Scientist: How does a small helical protein grip a surface that mixes greasy side chains, charges and exposed loop backbone? That is the problem posed by this site on a putative aspartate aminotransferase from Pseudomonadaceae.

The target is: MGFLAEQVAAYRQRRDVLVAALGQVAGLEVLVPQGGFFVFVRCAGLLGRYRPDGQRVNSDADVVAWLLESGVAGVAGSAYGLSPWFRLSIATATDTVREAGRRIARACAQLHSGETT

The starting binder, of 71 residues, is: SSLRAFVAGLTIDELRAFLNAIRHRFKSEEDLERMVREMIRVFRELNGGEGDEELDEELEEMYDEVIRRFQ

Colleague: The structures and binding effects are all computed, and only experiments could confirm them. The starting binder has no reliable pose. Each variant is compared with its parent, the best design so far.

Scientist: How does changing the binder's leucine 10 to phenylalanine alter recognition?

Colleague: Predicted recognition worsens. This loop residue becomes larger and aromatic, but neither version docks convincingly, so contacts can't tell us why.

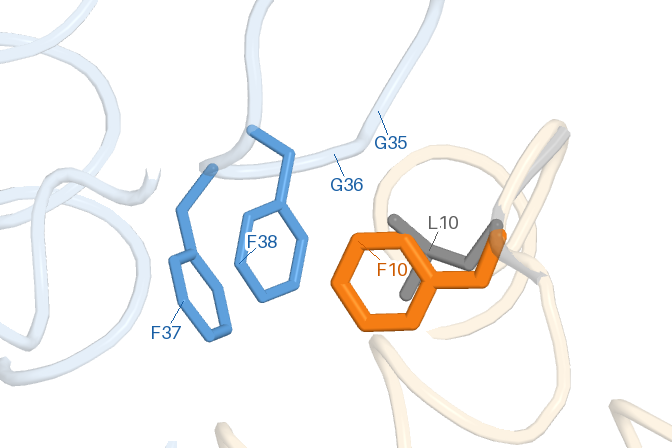
Leucine 10 to phenylalanine near target Phe37 and Phe38, old binder overlaid on the new pose, with old side chains gray, new ones orange and target residues blue. Here and below, any dashes link polar atoms that lie close in one sampled model; some don't hold up in repeat predictions, and the text doesn't count them.

Scientist: Is binding better after serine 1 to aspartate, alanine 8 to valine and glycine 9 to alanine?

Colleague: No, it's predicted to be about the same. These loop mutations leave the pose uncertain.

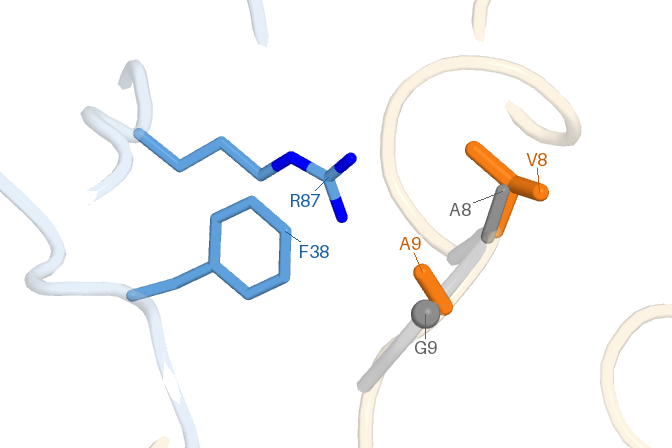
Alanine 8 to valine and glycine 9 to alanine, with target Phe38 and Arg87.

Scientist: Would it bind better or worse with glutamate 14 to methionine, alanine 17 to arginine and phenylalanine 18 to arginine?

Colleague: Worse, by prediction. The second helix gains considerable positive charge, but there's still no dependable interface to interpret.

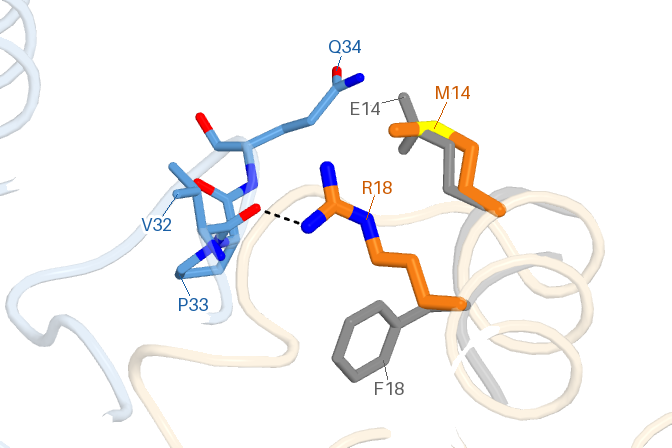
Glutamate 14 to methionine and phenylalanine 18 to arginine near target Pro33 and Gln34, old binder overlaid on the new pose.

Scientist: What happens to recognition with glutamate 14 to methionine, arginine 25 to glutamine and methionine 35 to glutamate?

Colleague: Modelled recognition worsens, again without a settled pose. Met14 recurs from the last variant, but neither isolates it.

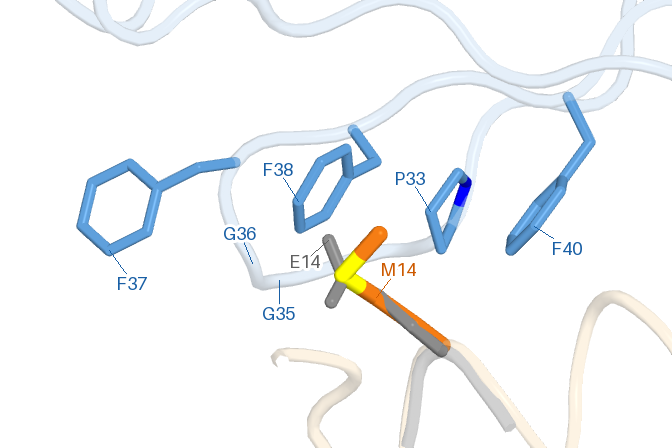
Glutamate 14 to methionine, with target Pro33, Phe38 and Phe40.

Scientist: Does arginine 25 to aspartate improve binding, or not?

Colleague: Yes, predicted binding improves, and a definite pose appears. Asp25, on the second helix, forms a salt bridge with the target's Arg42 and a hydrogen bond to its Trp85. Reversing the charge plausibly turns repulsion into attraction. This becomes the parent.

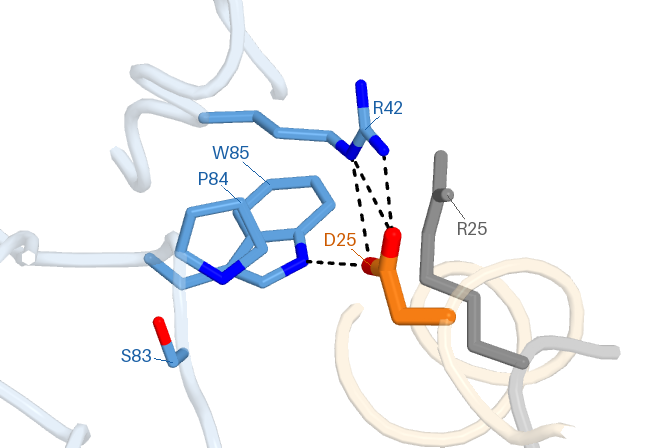
Arginine 25 to aspartate, with target Arg42 and Trp85.

Scientist: Better or worse with serine 1 to threonine, aspartate 13 to asparagine and alanine 17 to leucine?

Colleague: Worse, the prediction says, and the pose becomes unreliable. In the parent, Ser1 and Asp13 only graze the target's Tyr80 and Gln34, while Ala17 rests against its Pro33. Leucine may be too bulky there, though it isn't tested alone.

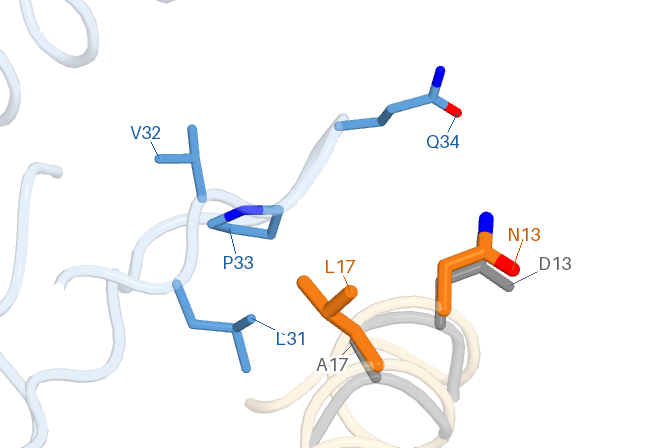
Alanine 17 to leucine and aspartate 13 to asparagine, with target Pro33 and Gln34.

Scientist: How does alanine 5 to glutamate affect recognition?

Colleague: Predicted recognition declines, and the docking becomes uncertain. Ala5, in the first helix, only brushes the target's Val75 and Arg87, which hardly explains the loss.

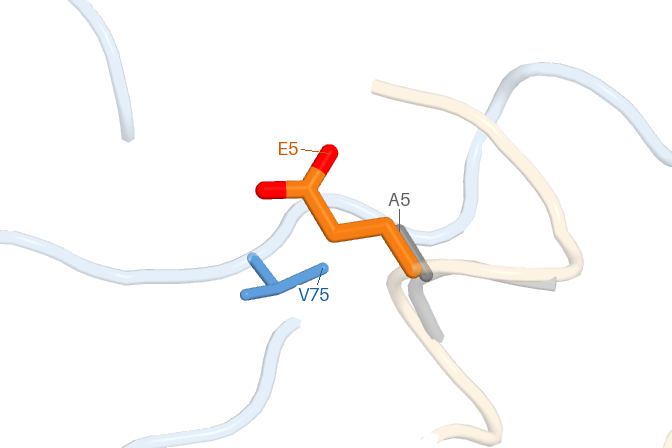
Alanine 5 to glutamate, with target Val75.

Scientist: Is binding better after phenylalanine 18 to valine and isoleucine 22 to lysine?

Colleague: No, it's computed to be far worse, with no trustworthy pose. The parent's Phe18 lies against target Phe40, Leu82 and Trp85, and its Ile22 against Trp85 too. Shrinking one and charging the other may disrupt that hydrophobic patch.

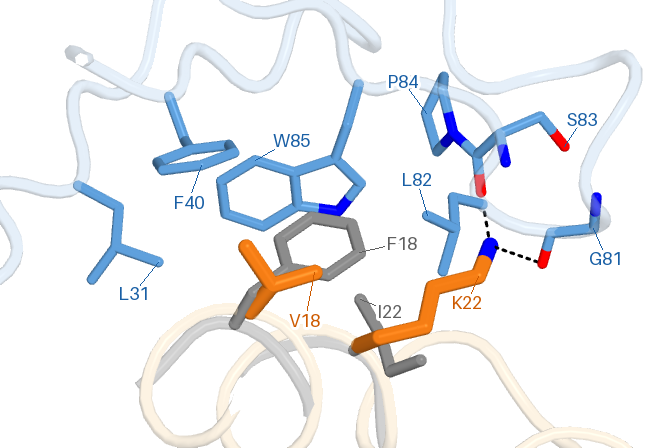
Phenylalanine 18 to valine and isoleucine 22 to lysine, with target Phe40, Leu82 and Trp85.

Scientist: Would histidine 24 to lysine strengthen or weaken binding?

Colleague: Neither, it's expected to be similar. Histidine has no lasting contact, whereas lysine forms a salt bridge with target Glu29. However, it also lies against the positive Arg42, and the binder's Ala17 loses Pro33, so gains and costs may cancel. The parent stays.

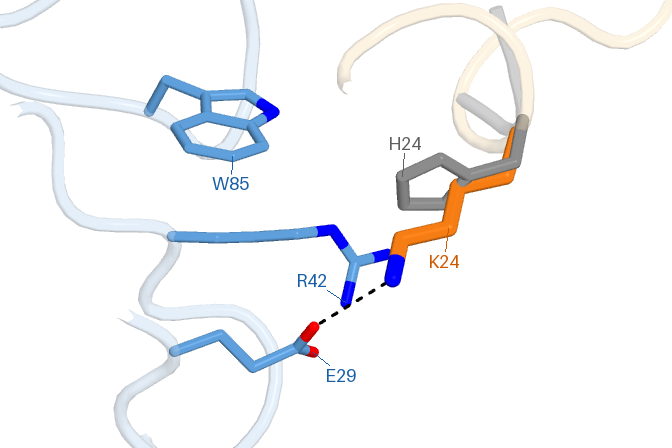
Histidine 24 to lysine, with target Glu29 and Arg42.

Scientist: How does recognition respond to isoleucine 22 to alanine with histidine 24 to arginine?

Colleague: Predicted recognition improves. Ala22 still touches target Trp85, and the binder's Ala21 gains Leu31. Arg24 pairs with target Glu29 and lies against Arg42. Lysine did that without benefit, so the salt bridge alone seems insufficient. Arginine's flat end may tolerate another arginine better, or alanine may let the helix sit closer. Both mutations enter the parent.

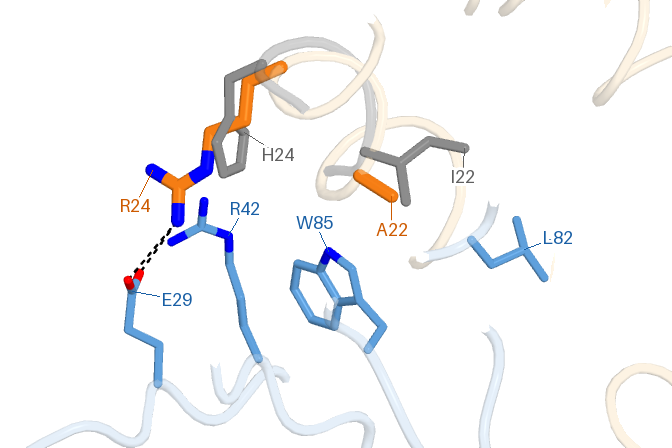
Histidine 24 to arginine and isoleucine 22 to alanine, with target Glu29, Arg42 and Trp85.

Scientist: Does binding improve with leucine 3 to valine and phenylalanine 18 to methionine?

Colleague: No, it's predicted to worsen. The shorter Val3 scarcely reaches target Tyr80, where leucine packed, and Met18 keeps Phe40 and Leu82 but loses Trp85. The binder's Phe26 gains Leu82, but its Phe6 loses Phe86, and Glu14 loses a hydrogen bond to the Phe38 backbone.

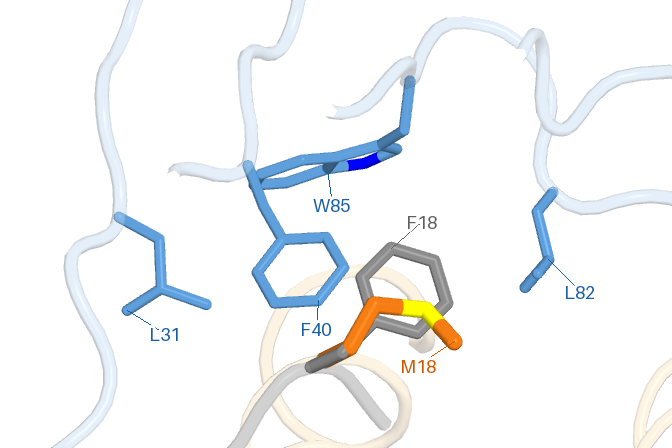
Phenylalanine 18 to methionine, with target Phe40, Leu82 and Trp85.

Scientist: Better or worse with phenylalanine 18 to valine alone?

Colleague: Neither, modelled binding is similar. Valine keeps only target Phe40, while the binder's Phe26 gains Gly81 and Ser2 loses Tyr80. So this parent doesn't need the ring. That casts suspicion on Lys22 and Val3 in the earlier pairs, without proving either responsible. Phe18 stays.

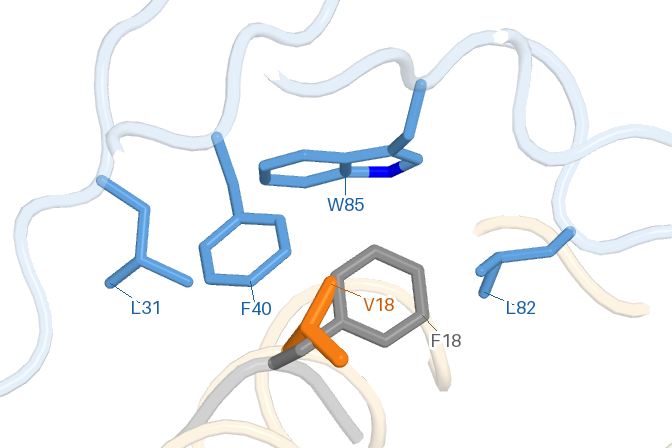
Phenylalanine 18 to valine, with target Phe40, Leu82 and Trp85.

Scientist: How do phenylalanine 6 to tryptophan, alanine 8 to lysine and methionine 35 to arginine alter recognition?

Colleague: Computed recognition improves. In the first helix, Trp6 keeps most of phenylalanine's contacts, including a backbone hydrogen bond to target Arg87. It loses Ala76 but adds packing against Tyr80, Trp85 and Arg87, perhaps filling the hydrophobic patch more fully. Lys8 gives up alanine's backbone bond to Arg87 and merely skims Phe38. On the third helix, Arg35 keeps methionine's contact with target Leu82 and trades packing on Tyr80 and Gly81 for a hydrogen bond to the Tyr80 backbone.

Elsewhere, the binder's Glu14 bonds to the Gly36 backbone and Phe18 gains Leu31, while some peripheral packing disappears. The credit can't be divided, and all three mutations carry forward.

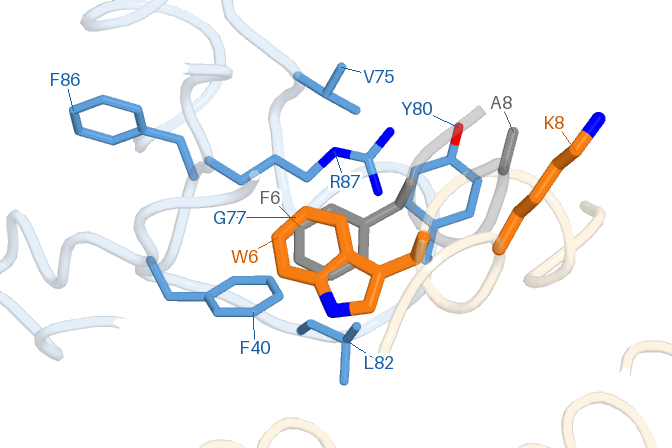
Phenylalanine 6 to tryptophan and alanine 8 to lysine, with target Phe40, Tyr80, Phe86 and Arg87.

Scientist: Is binding better after glutamate 14 to aspartate, arginine 24 to tyrosine and aspartate 25 to threonine?

Colleague: No, it's predicted to be much worse, with no credible pose. The charges that paired with target Glu29 and Arg42 are gone, and the shorter Asp14 may not reach the Gly36 backbone. Disturbing these polar anchors together probably explains it.

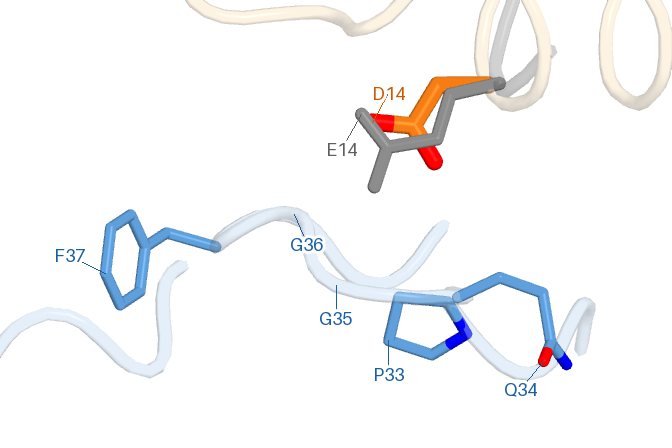
Glutamate 14 to aspartate near target Gly35 and Gly36, with the variant overlaid on the parent's pose.

Scientist: Would lysine 8 to leucine with alanine 22 to leucine help or hurt?

Colleague: Hurt, according to the prediction. Leu8 loses lysine's light touch on target Phe38, and Leu22 meets Leu82 instead of Trp85. The binder's Ala5 gains Tyr80 and Glu14 gains Pro33, so extra contacts needn't mean progress. Bulk at 22 may shift the helix.

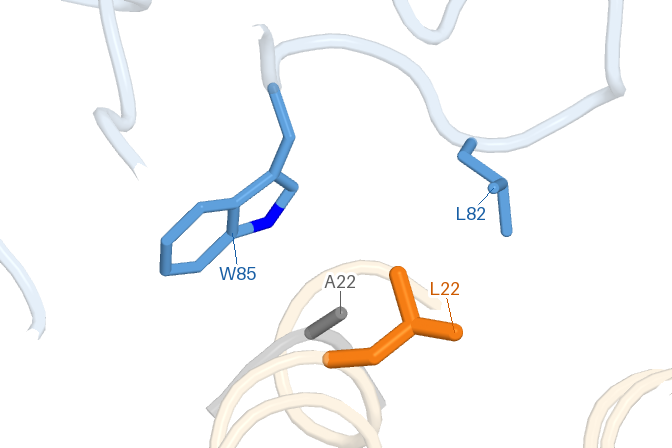
Alanine 22 to leucine, with target Leu82 and Trp85.

Scientist: How is recognition affected by valine 7 to tyrosine, alanine 22 to leucine and arginine 24 to tryptophan?

Colleague: Modelled recognition worsens sharply. Tyr7 grazes target Arg87, where valine made no stable contact, and Leu22 only brushes Leu82 and Trp85. Trp24 loses both Glu29 and Arg42. The binder's Trp6 and Glu14 gain some packing, but Glu14 loses its bond to Gly36, and Asp25 leaves Pro84. Added bulk and lost polar contacts may both contribute.

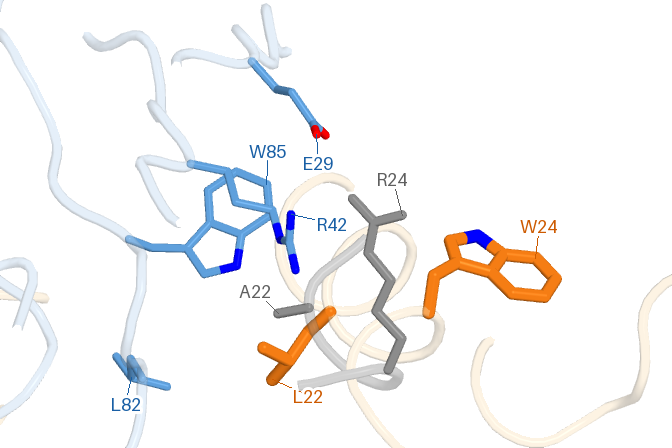
Arginine 24 to tryptophan and alanine 22 to leucine, with target Glu29, Arg42, Leu82 and Trp85.

Scientist: Is binding any better with alanine 5 to glutamate and glutamate 38 to aspartate?

Colleague: No, it's expected to be about the same. Glu5 keeps alanine's hydrogen bond to target Arg87, which uses the binder's backbone, and binder position 38 stays out of steady contact. The binder's Leu10 gains Phe38 while Phe18 loses Leu31. Glu5 hurt earlier, so its effect apparently depends on the surrounding design. The parent stays.

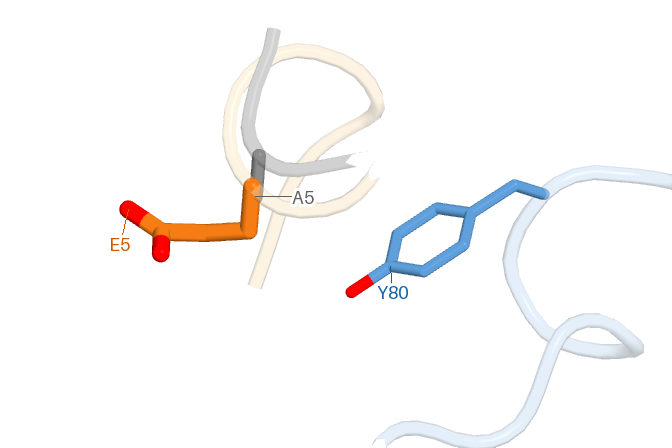
Alanine 5 to glutamate, with target Tyr80.

Scientist: Better or worse with serine 2 to asparagine, leucine 10 to methionine and arginine 23 to alanine?

Colleague: Better, by prediction, though these residues' own contacts don't explain it. Asn2 still grazes target Tyr80, Met10 packs on Phe40 as leucine did, and position 23 has no steady partner. New packing appears between binder Ala5 and Tyr80, Thr11 and Gly35, and Glu14 and Pro33, suggesting a subtle reseating. All three are kept.

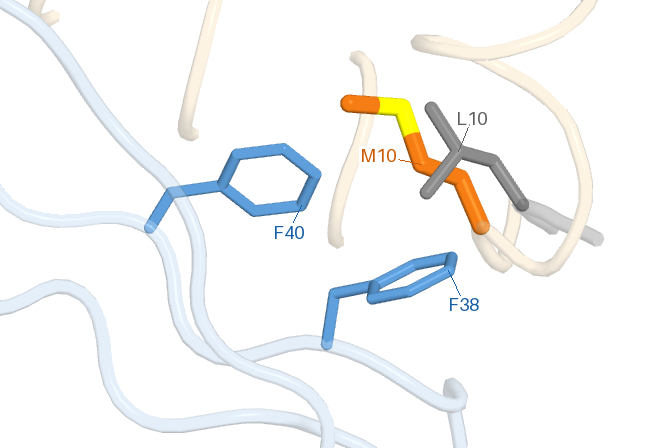
Leucine 10 to methionine, with target Phe38 and Phe40.

Scientist: Which design is best overall?

Colleague: That last variant, which has a well-defined modelled interface and is predicted to bind far better than the start: SNLRAWVKGMTIDELRAFLNAAARDFKSEEDLERRVREMIRVFRELNGGEGDEELDEELEEMYDEVIRRFQ

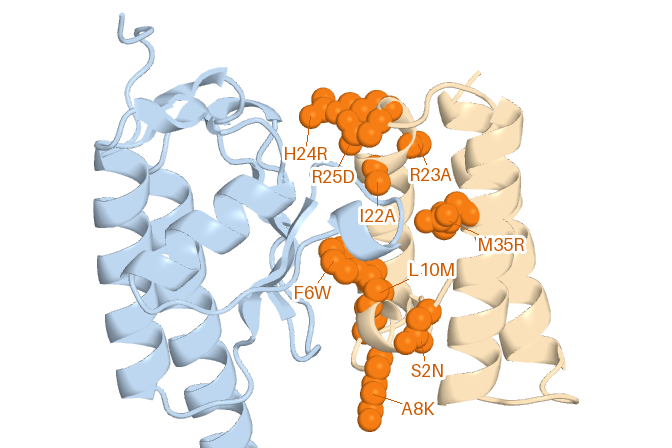
The final complex, target pale blue and binder pale orange, with side chains that differ from the start as orange spheres.

Scientist: So what does this target want from a binder?

Colleague: The predictions favor hydrophobic packing bordered by polar anchors. The binder's large aromatic Trp6 covers the patch around target Phe40, Tyr80, Leu82 and Trp85, supported by nonpolar Leu3, Met10, Phe18 and Met39, although position 18 can tolerate valine. Small alanines at 21 and 22 sit against Trp85.

The clearest preference is an acid at binder position 25, facing target Arg42 and Trp85. Beside it, Arg24 reaches Glu29. Glu14 and Arg35 offer long polar side chains to the target's loop backbone, at Gln34 to Gly36 and at Tyr80 and Gly81 respectively.

The predictions argue against arginine at 25 and, less firmly because those mutations come in groups, against leucine or lysine at 22, aromatics at 24, and shorter side chains at 3 or 14.